# A minibinder for NAD(P)H-quinone oxidoreductase subunit M

The target is NAD(P)H-quinone oxidoreductase subunit M from Acaryochloris marina. Its site is an exposed strand edge, flanked by a helix and further strands. The 72-residue minibinder pairs its second strand with that edge, while its first strand and second helix lie on either side.

Target sequence: MLLKSTTRHIHIYTAEVENNELIPSESVLTLDVDPDNELVWSEDALQRVYAKFDELVETYSGEDLTDYNLRRIGSDLEHYVRSLLQKGIVGYNLSSRVRNFSMGLPQVIASESK

Starting binder: SAVRVRLFAEGKTLILIIETDEDEMTEEEIDRIFERAVRVAREEAGGNEELFRMFMELIEDAKRRFREYYLQ

Backbone model:
Amino acid sequence: MLLKSTTRHIHIYTAEVENNELIPSESVLTLDVDPDNELVWSEDALQRVYAKFDELVETYSGEDLTDYNLRRIGSDLEHYVRSLLQKGIVGYNLSSRVRNFSMGLPQVIASESK
Amino acid sequence: SAVRVRLFAEGKTLILIIETDEDEMTEEEIDRIFERAVRVAREEAGGNEELFRMFMELIEDAKRRFREYYLQ
């Protein structure tokens, strides 16, 4: 058993330039790939999902993350993980009953500049 | 543990992204990440001192917030 945490954190800091002054903001996205612990992950499989998540989030960097964009990311990641499962790269956890596969949605922690 | 640092400008927006699989960090690890962010800012500014100054302002604010996230 060599698997670490199944979570990934992306901290996004933006600042808009207005009158030569910055207006900063922060969003923190946390992905939990297998929150119900229903799958067995190799390090390679986990890194593939992390890379996919990073790629999807990069598309929206520089814009506020909306509920629509977060749902799109979650859906695409779910399909990607299902493809890994179908290819045998990821397997079901023997200790749990087979259930609907689910992935954690990003947790967005937003703070306002003060 | 894999940490990636990206910093760029898009239109009127400056963007710093820090990606990690770490749930916990020490002050020393945070300092090293932001030292790397400063180096990236210098490279990304490409000799534009005003842009570098703005990147540094973003980095300073980001470091304060990043520390609050991990050291609370």

All structures and outcomes here are a model's predictions, and none has been measured. Replacements are always in the binder, and each design is compared with the baseline, the best design so far.

## Design 1

Q: What happens to predicted binding if we go with R65L?

A: It gets weaker. In the binder's second helix, R65 lies against target Y13 and E26. Leucine is shorter and uncharged, but this design has no reliable pose, so the contacts cannot explain the loss.

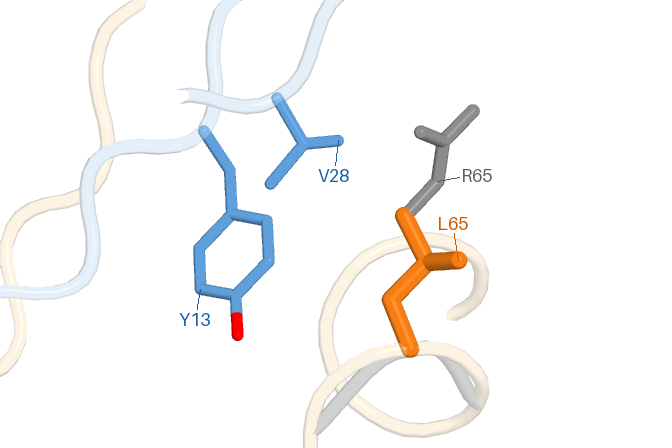
R65L near target Y13 and V28, with the old binder laid onto the new pose, the old side chain gray, the new one orange and target residues blue. Each close-up shows one of several predicted models, with close polar atoms joined by dashes; the text counts only contacts that most of the models share.

## Design 2

Q: Is E19S/E22D likely to make the binder stickier toward the target?

A: Yes, it is predicted to be stickier. On the binder's second strand, E19 forms a salt bridge with target R8 but also sits against the negative target D54. Serine only grazes both, plausibly relieving repulsion. Binder loop position 22 brushes target H9 before and after. Neither replacement is tested alone, and both enter the baseline.

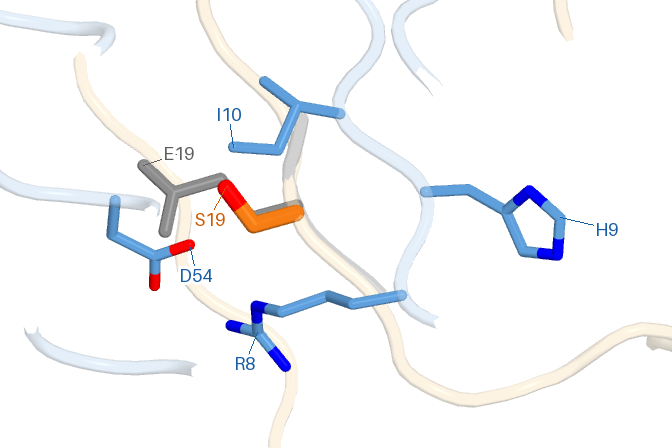
E19S beside target R8, H9, I10 and D54.

## Design 3

Q: If the binder carried F8D, would its binding to the target get stronger?

A: No, it is predicted to weaken instead. F8, on the binder's first strand, rests against target E58. Aspartate loses that contact, and its negative charge probably suits this acidic helix poorly.

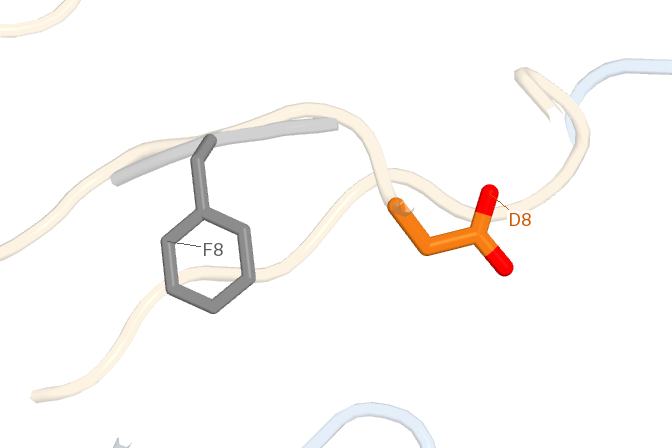
F8D, with the old binder laid onto the new pose and no target residue close enough to draw.

## Design 4

Q: What happens to predicted binding with M56E/R65L?

A: It is roughly unchanged, and the baseline stays. Binder position 56, in the second helix, makes no lasting target contact either way. Binder L65 still touches target Y13 and E26, but gives up the baseline arginine's salt bridge to E26 and hydrogen bond to target S113. Those bonds seem dispensable here, although R65L alone hurts the starting binder.

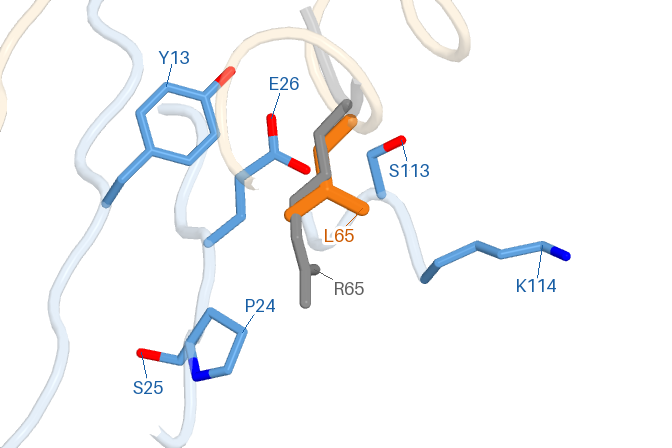
R65L near target Y13, E26 and S113.

## Design 5

Q: Is T13Y/D21E likely to make the binder stickier?

A: No, it is expected to be less sticky. On the binder's second strand, Y13 leans on target E16, which threonine only skims. In the binder's loop, E21 keeps aspartate's contacts with target Q47 and Y50 and adds a salt bridge to target R8. However, binder R4 loses its bridge to target E58. That shift may outweigh the gains, though neither replacement can be singled out.

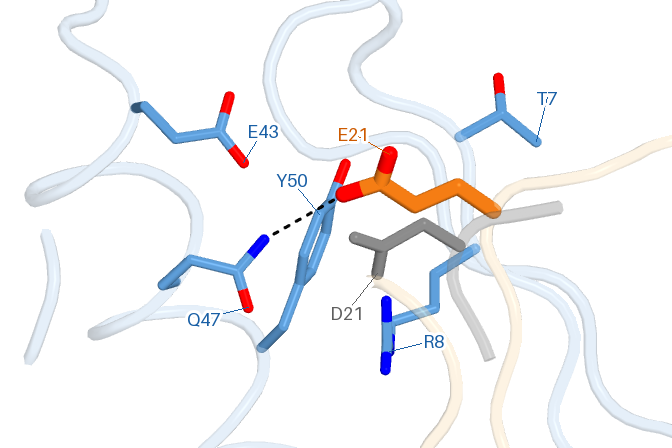
D21E among target R8, E43, Q47 and Y50.

## Design 6

Q: If the binder carried R4H, would its binding get stronger?

A: No, modelled binding stays about the same, so the baseline keeps arginine. From the binder's first strand, R4 forms salt bridges with target D54 and E58. Histidine hydrogen-bonds to D54 instead, suggesting that a polar contact with this helix can suffice.

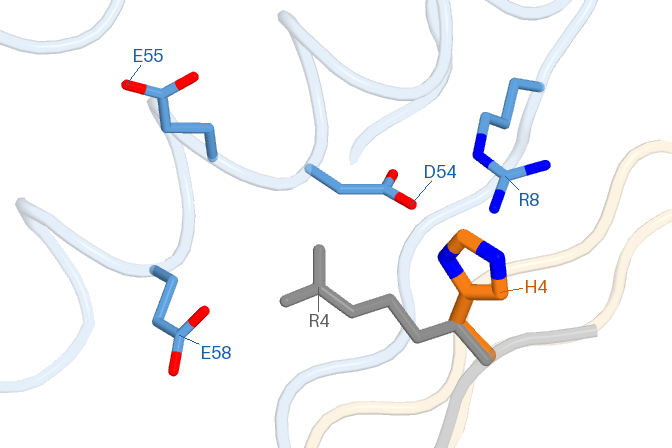
R4H near target R8, D54, E55 and E58.

## Design 7

Q: What happens to predicted binding if we go with R4A?

A: It gets much weaker. Alanine reaches neither target D54 nor E58. Binder R6 switches from E58 to D54, and binder D21 loses its hydrogen bond to target Q47. Compared with histidine, this suggests that position 4 needs enough length and polarity to engage the helix.

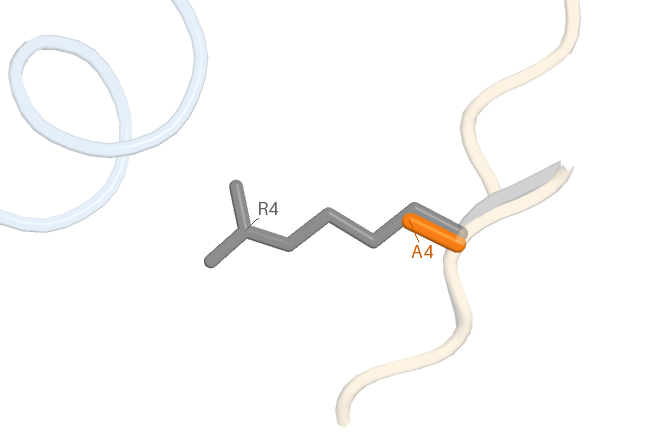
R4A, with the old binder laid onto the new pose and no target residue near enough to show.

## Design 8

Q: Is R4K/S19E likely to make the binder stickier?

A: No, it is predicted to be far less sticky. Binder K4 keeps the salt bridge to target D54 but not the one to E58. Binder E19 regains its bridge to target R8, yet brings negative charge near both of those acids. Repulsion would agree with design 2, but the lysine may share the blame.

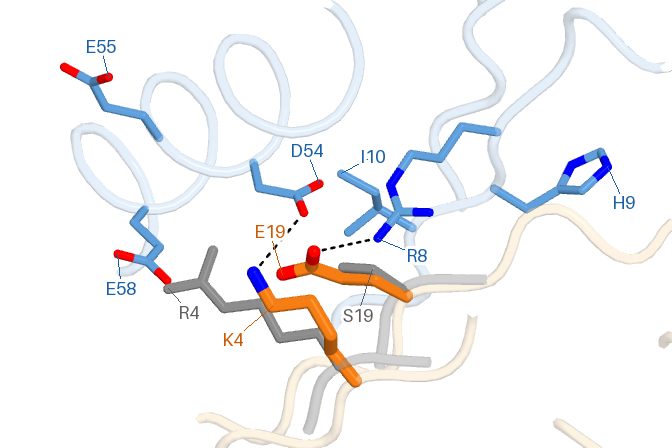
R4K/S19E near target R8, I10, D54 and E58.

## Design 9

Q: If the binder carried L16A, would its binding get stronger?

A: No, it is predicted to weaken greatly. L16, midway along the binder's second strand, pairs with the backbone of target Y13 and nestles against that residue. The alanine design yields no trustworthy pose. Since alanine can make the same backbone bonds, the missing nonpolar bulk is a plausible cause.

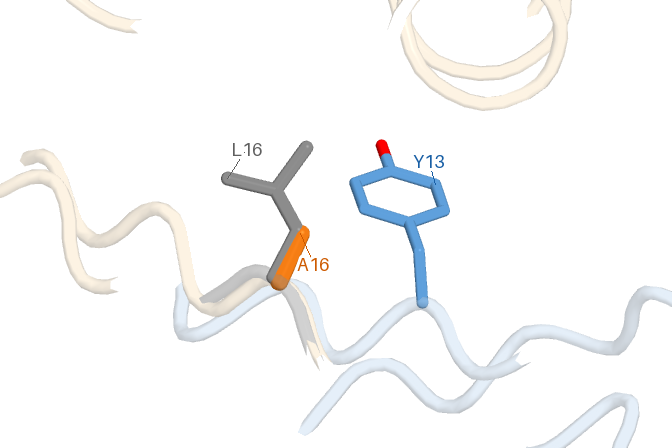
L16A beside target Y13, with the old binder laid onto the new pose.

## Design 10

Q: What happens to predicted binding with E60R/R65K?

A: It gets slightly weaker. Binder position 60, in the second helix, has no steady partner on the target either way. Binder K65 stays against target Y13 and E26 but lacks arginine's bonds to target E26 and S113. Design 4 loses those too without penalty, so they do not readily explain the dip.

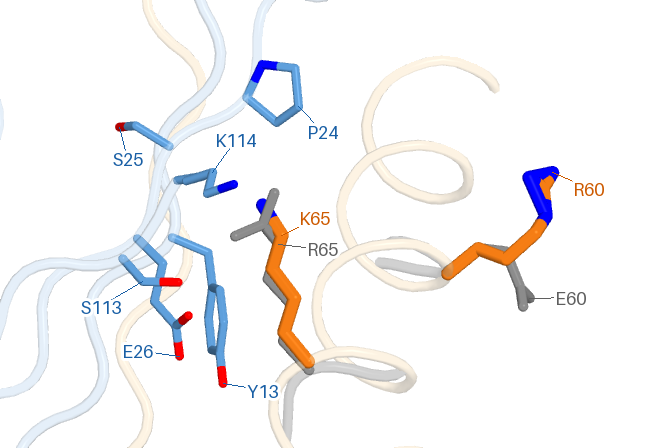
E60R/R65K with target Y13, E26 and S113.

## Design 11

Q: Is M25F/Y70L likely to make the binder stickier?

A: No, it is expected to be much less sticky. Y70, late in the binder's second helix, touches target H11, and leucine does not. Binder loop position 25 holds no target contact before or after, though a ring there could disturb the fold. Binder A2 and R4 also lose contacts, hinting at a wider shift that either replacement could cause.

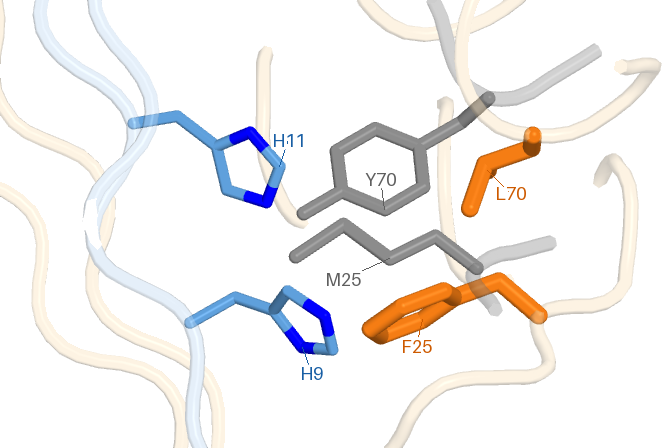
M25F/Y70L with target H9 and H11.

## Design 12

Q: If the binder carried D21Y, would its binding get stronger?

A: No, computed binding weakens sharply. In the binder's loop, D21 hydrogen-bonds to target Q47 and sits against target Y50. Tyrosine trades both for contact with target L3, probably because its ring is too large for the original niche.

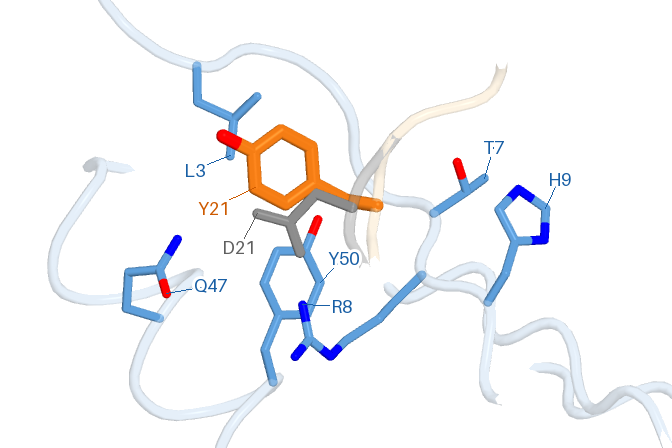
D21Y among target L3, R8, Q47 and Y50.

## Design 13

Q: What happens to predicted binding if we go with R6Y/L16V?

A: It gets much weaker. On the binder's first strand, Y6 exchanges a salt bridge with target E58 for a hydrogen bond and contact with target V57 and E58. Binder V16 keeps leucine's pairing and contact with target Y13, while binder R4 also loses its bridge to E58. Lost charge, reduced bulk or both could be responsible.

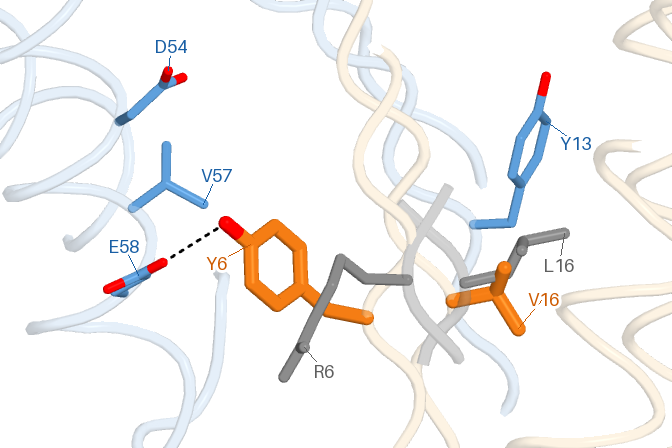
R6Y/L16V with target Y13, D54, V57 and E58.

## Design 14

Q: Is M54V likely to make the binder stickier?

A: No, predicted binding is about the same, and methionine stays. M54, in the binder's second helix, rests on target V17, whereas the shorter valine only grazes target V17 and L22. Binder K12 also loses its backbone bond to V17, so this end of the interface appears forgiving.

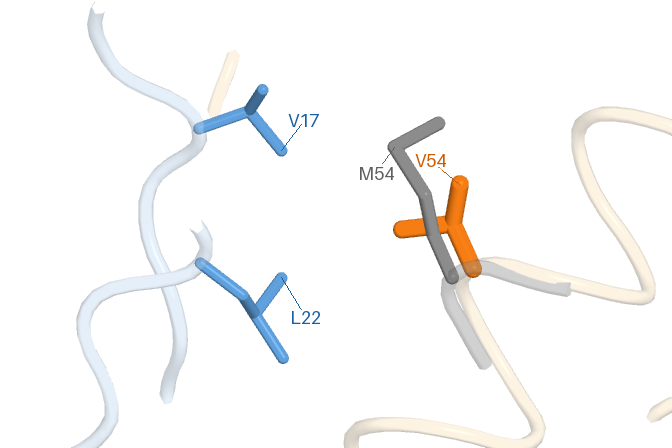
M54V beside target V17 and L22.

## Design 15

Q: If the binder carried D61F, would its binding get stronger?

A: Yes, it is predicted to get stronger. D61, in the binder's second helix, touches target P24. Phenylalanine extends across target Y13, P24 and S25, although binder F66 loses contact with Y13. A nonpolar ring probably suits the tyrosine and proline surfaces better than a carboxylate, which prefers water. D61F joins the baseline.

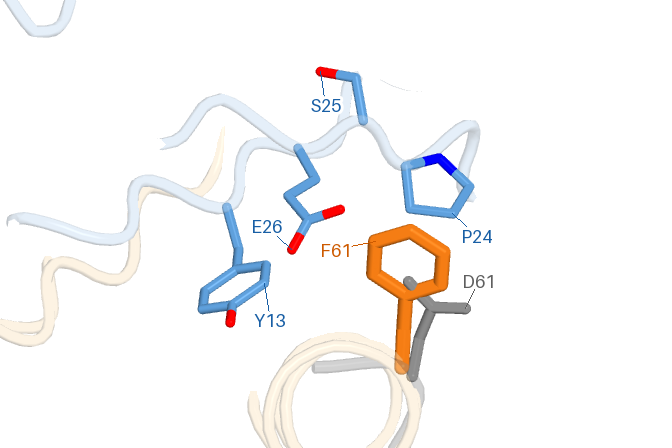
D61F with target Y13, P24, S25 and E26.

## Design 16

Q: What happens to predicted binding with F8N/F66Y?

A: It gets weaker. Binder N8 loses phenylalanine's contact with target E58, while position 66 in the binder's second helix touches target H11 with either ring. The resemblance to design 3 points toward the loss of F8, though a cost from F66Y cannot be excluded.

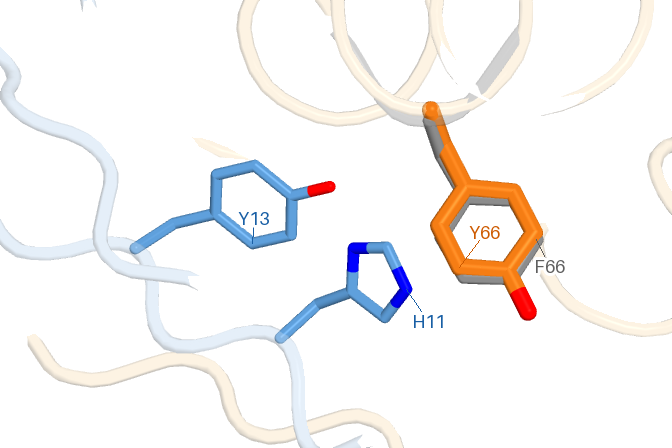
F66Y beside target H11 and Y13.

## Design 17

Q: Is D21A likely to make the binder stickier?

A: No, it is modelled as less sticky. Alanine cannot make aspartate's hydrogen bond to target Q47 and only brushes target Y50. Nearby, binder D23 loses its hydrogen bond to target T7. Removing a negative charge near target E43 apparently does not compensate.

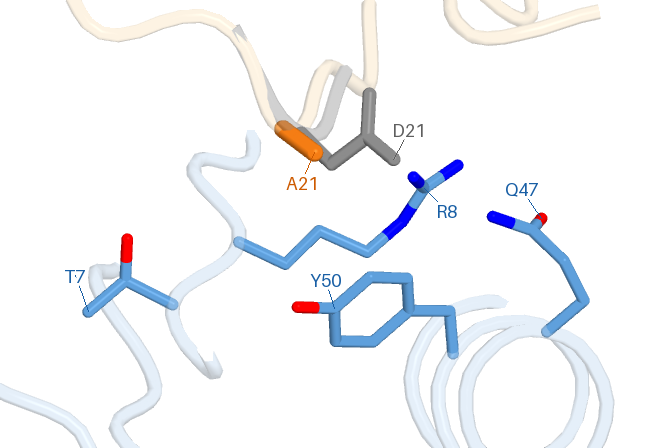
D21A among target T7, R8, Q47 and Y50.

## Design 18

Q: If the binder carried T20Y, would its binding get stronger?

A: Yes, predicted binding strengthens. At the end of the binder's second strand, T20 pairs with the backbone of target H9. Tyrosine keeps that bond, lies against target H9 and H11, and hydrogen-bonds to H11. A ring with a hydroxyl seems well suited to these histidines, even though binder Y70 loses contact with H11. T20Y joins the baseline.

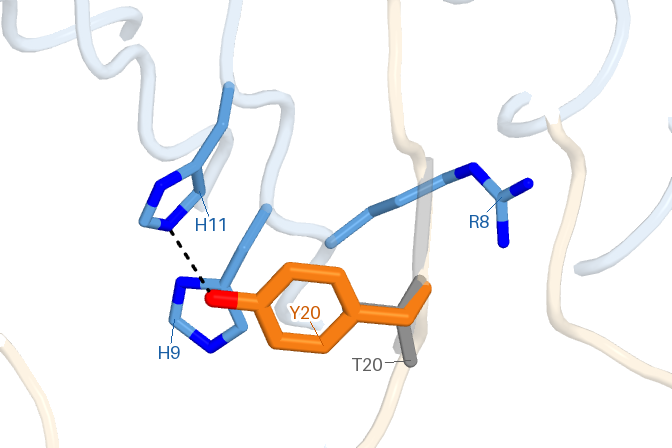
T20Y with target R8, H9 and H11.

## Design 19

Q: What happens to predicted binding if we go with I17E?

A: It gets weaker. I17, on the binder's second strand, touches target I12 and E58. Glutamate keeps only the I12 contact, and binder F8 and I15 lose their hold on the target helix. A likely cause is negative charge in a partly nonpolar spot beside E58.

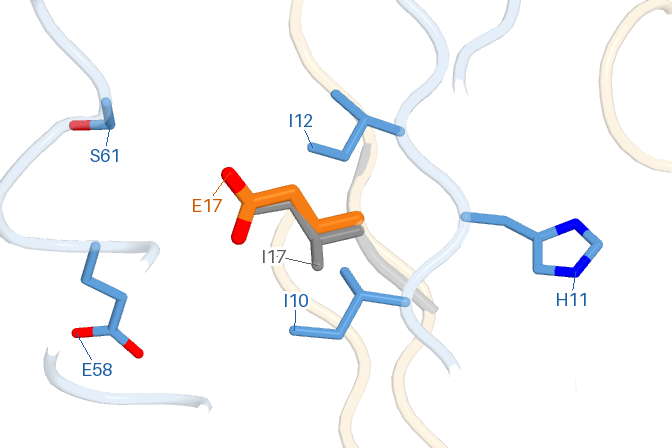
I17E near target I10, I12, E58 and S61.

## The resulting binder

Design 18 is the best overall. It carries E19S/T20Y/E22D/D61F and is predicted to bind far better than the start.

Final binder: SAVRVRLFAEGKTLILIISYDDDEMTEEEIDRIFERAVRVAREEAGGNEELFRMFMELIEFAKRRFREYYLQ

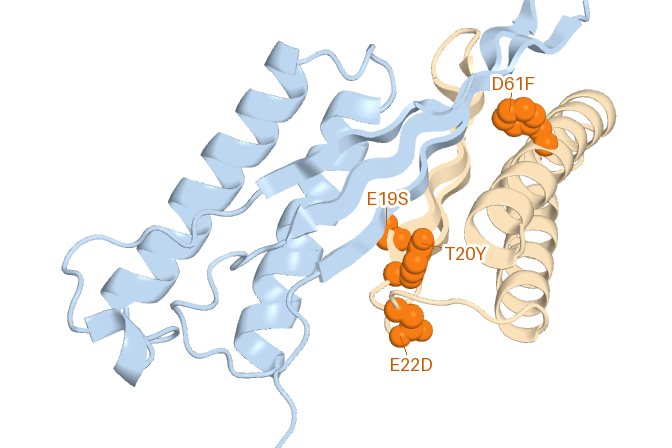
The whole final complex, with the target pale blue, the binder pale orange and side chains that differ from the start as orange spheres.

## What this target wants

The predictions favor a binder whose K12, L14, L16, I18 and Y20 pair backbone to backbone with target V17, A15, Y13, H11 and H9. Along that strand, they favor leucine's bulk at binder position 16, a nonpolar side chain at 17 and tyrosine at 20 against the target's histidines. In the binder's second helix, phenylalanine at 61 covers target Y13 and P24, while binder position 54 tolerates valine and 65 gives mixed results.

Facing the target's acidic helix, the favored binder has arginine or histidine at 4, phenylalanine at 8 and aspartate at 21. Arginine at 6 and serine at 19 also look preferable, though that evidence comes from paired replacements.

The predictions argue against acids at binder positions 8, 17 and probably 19, near target D54 and E58. They also disfavor alanine at 4, 16 or 21 and a bulky ring at 21.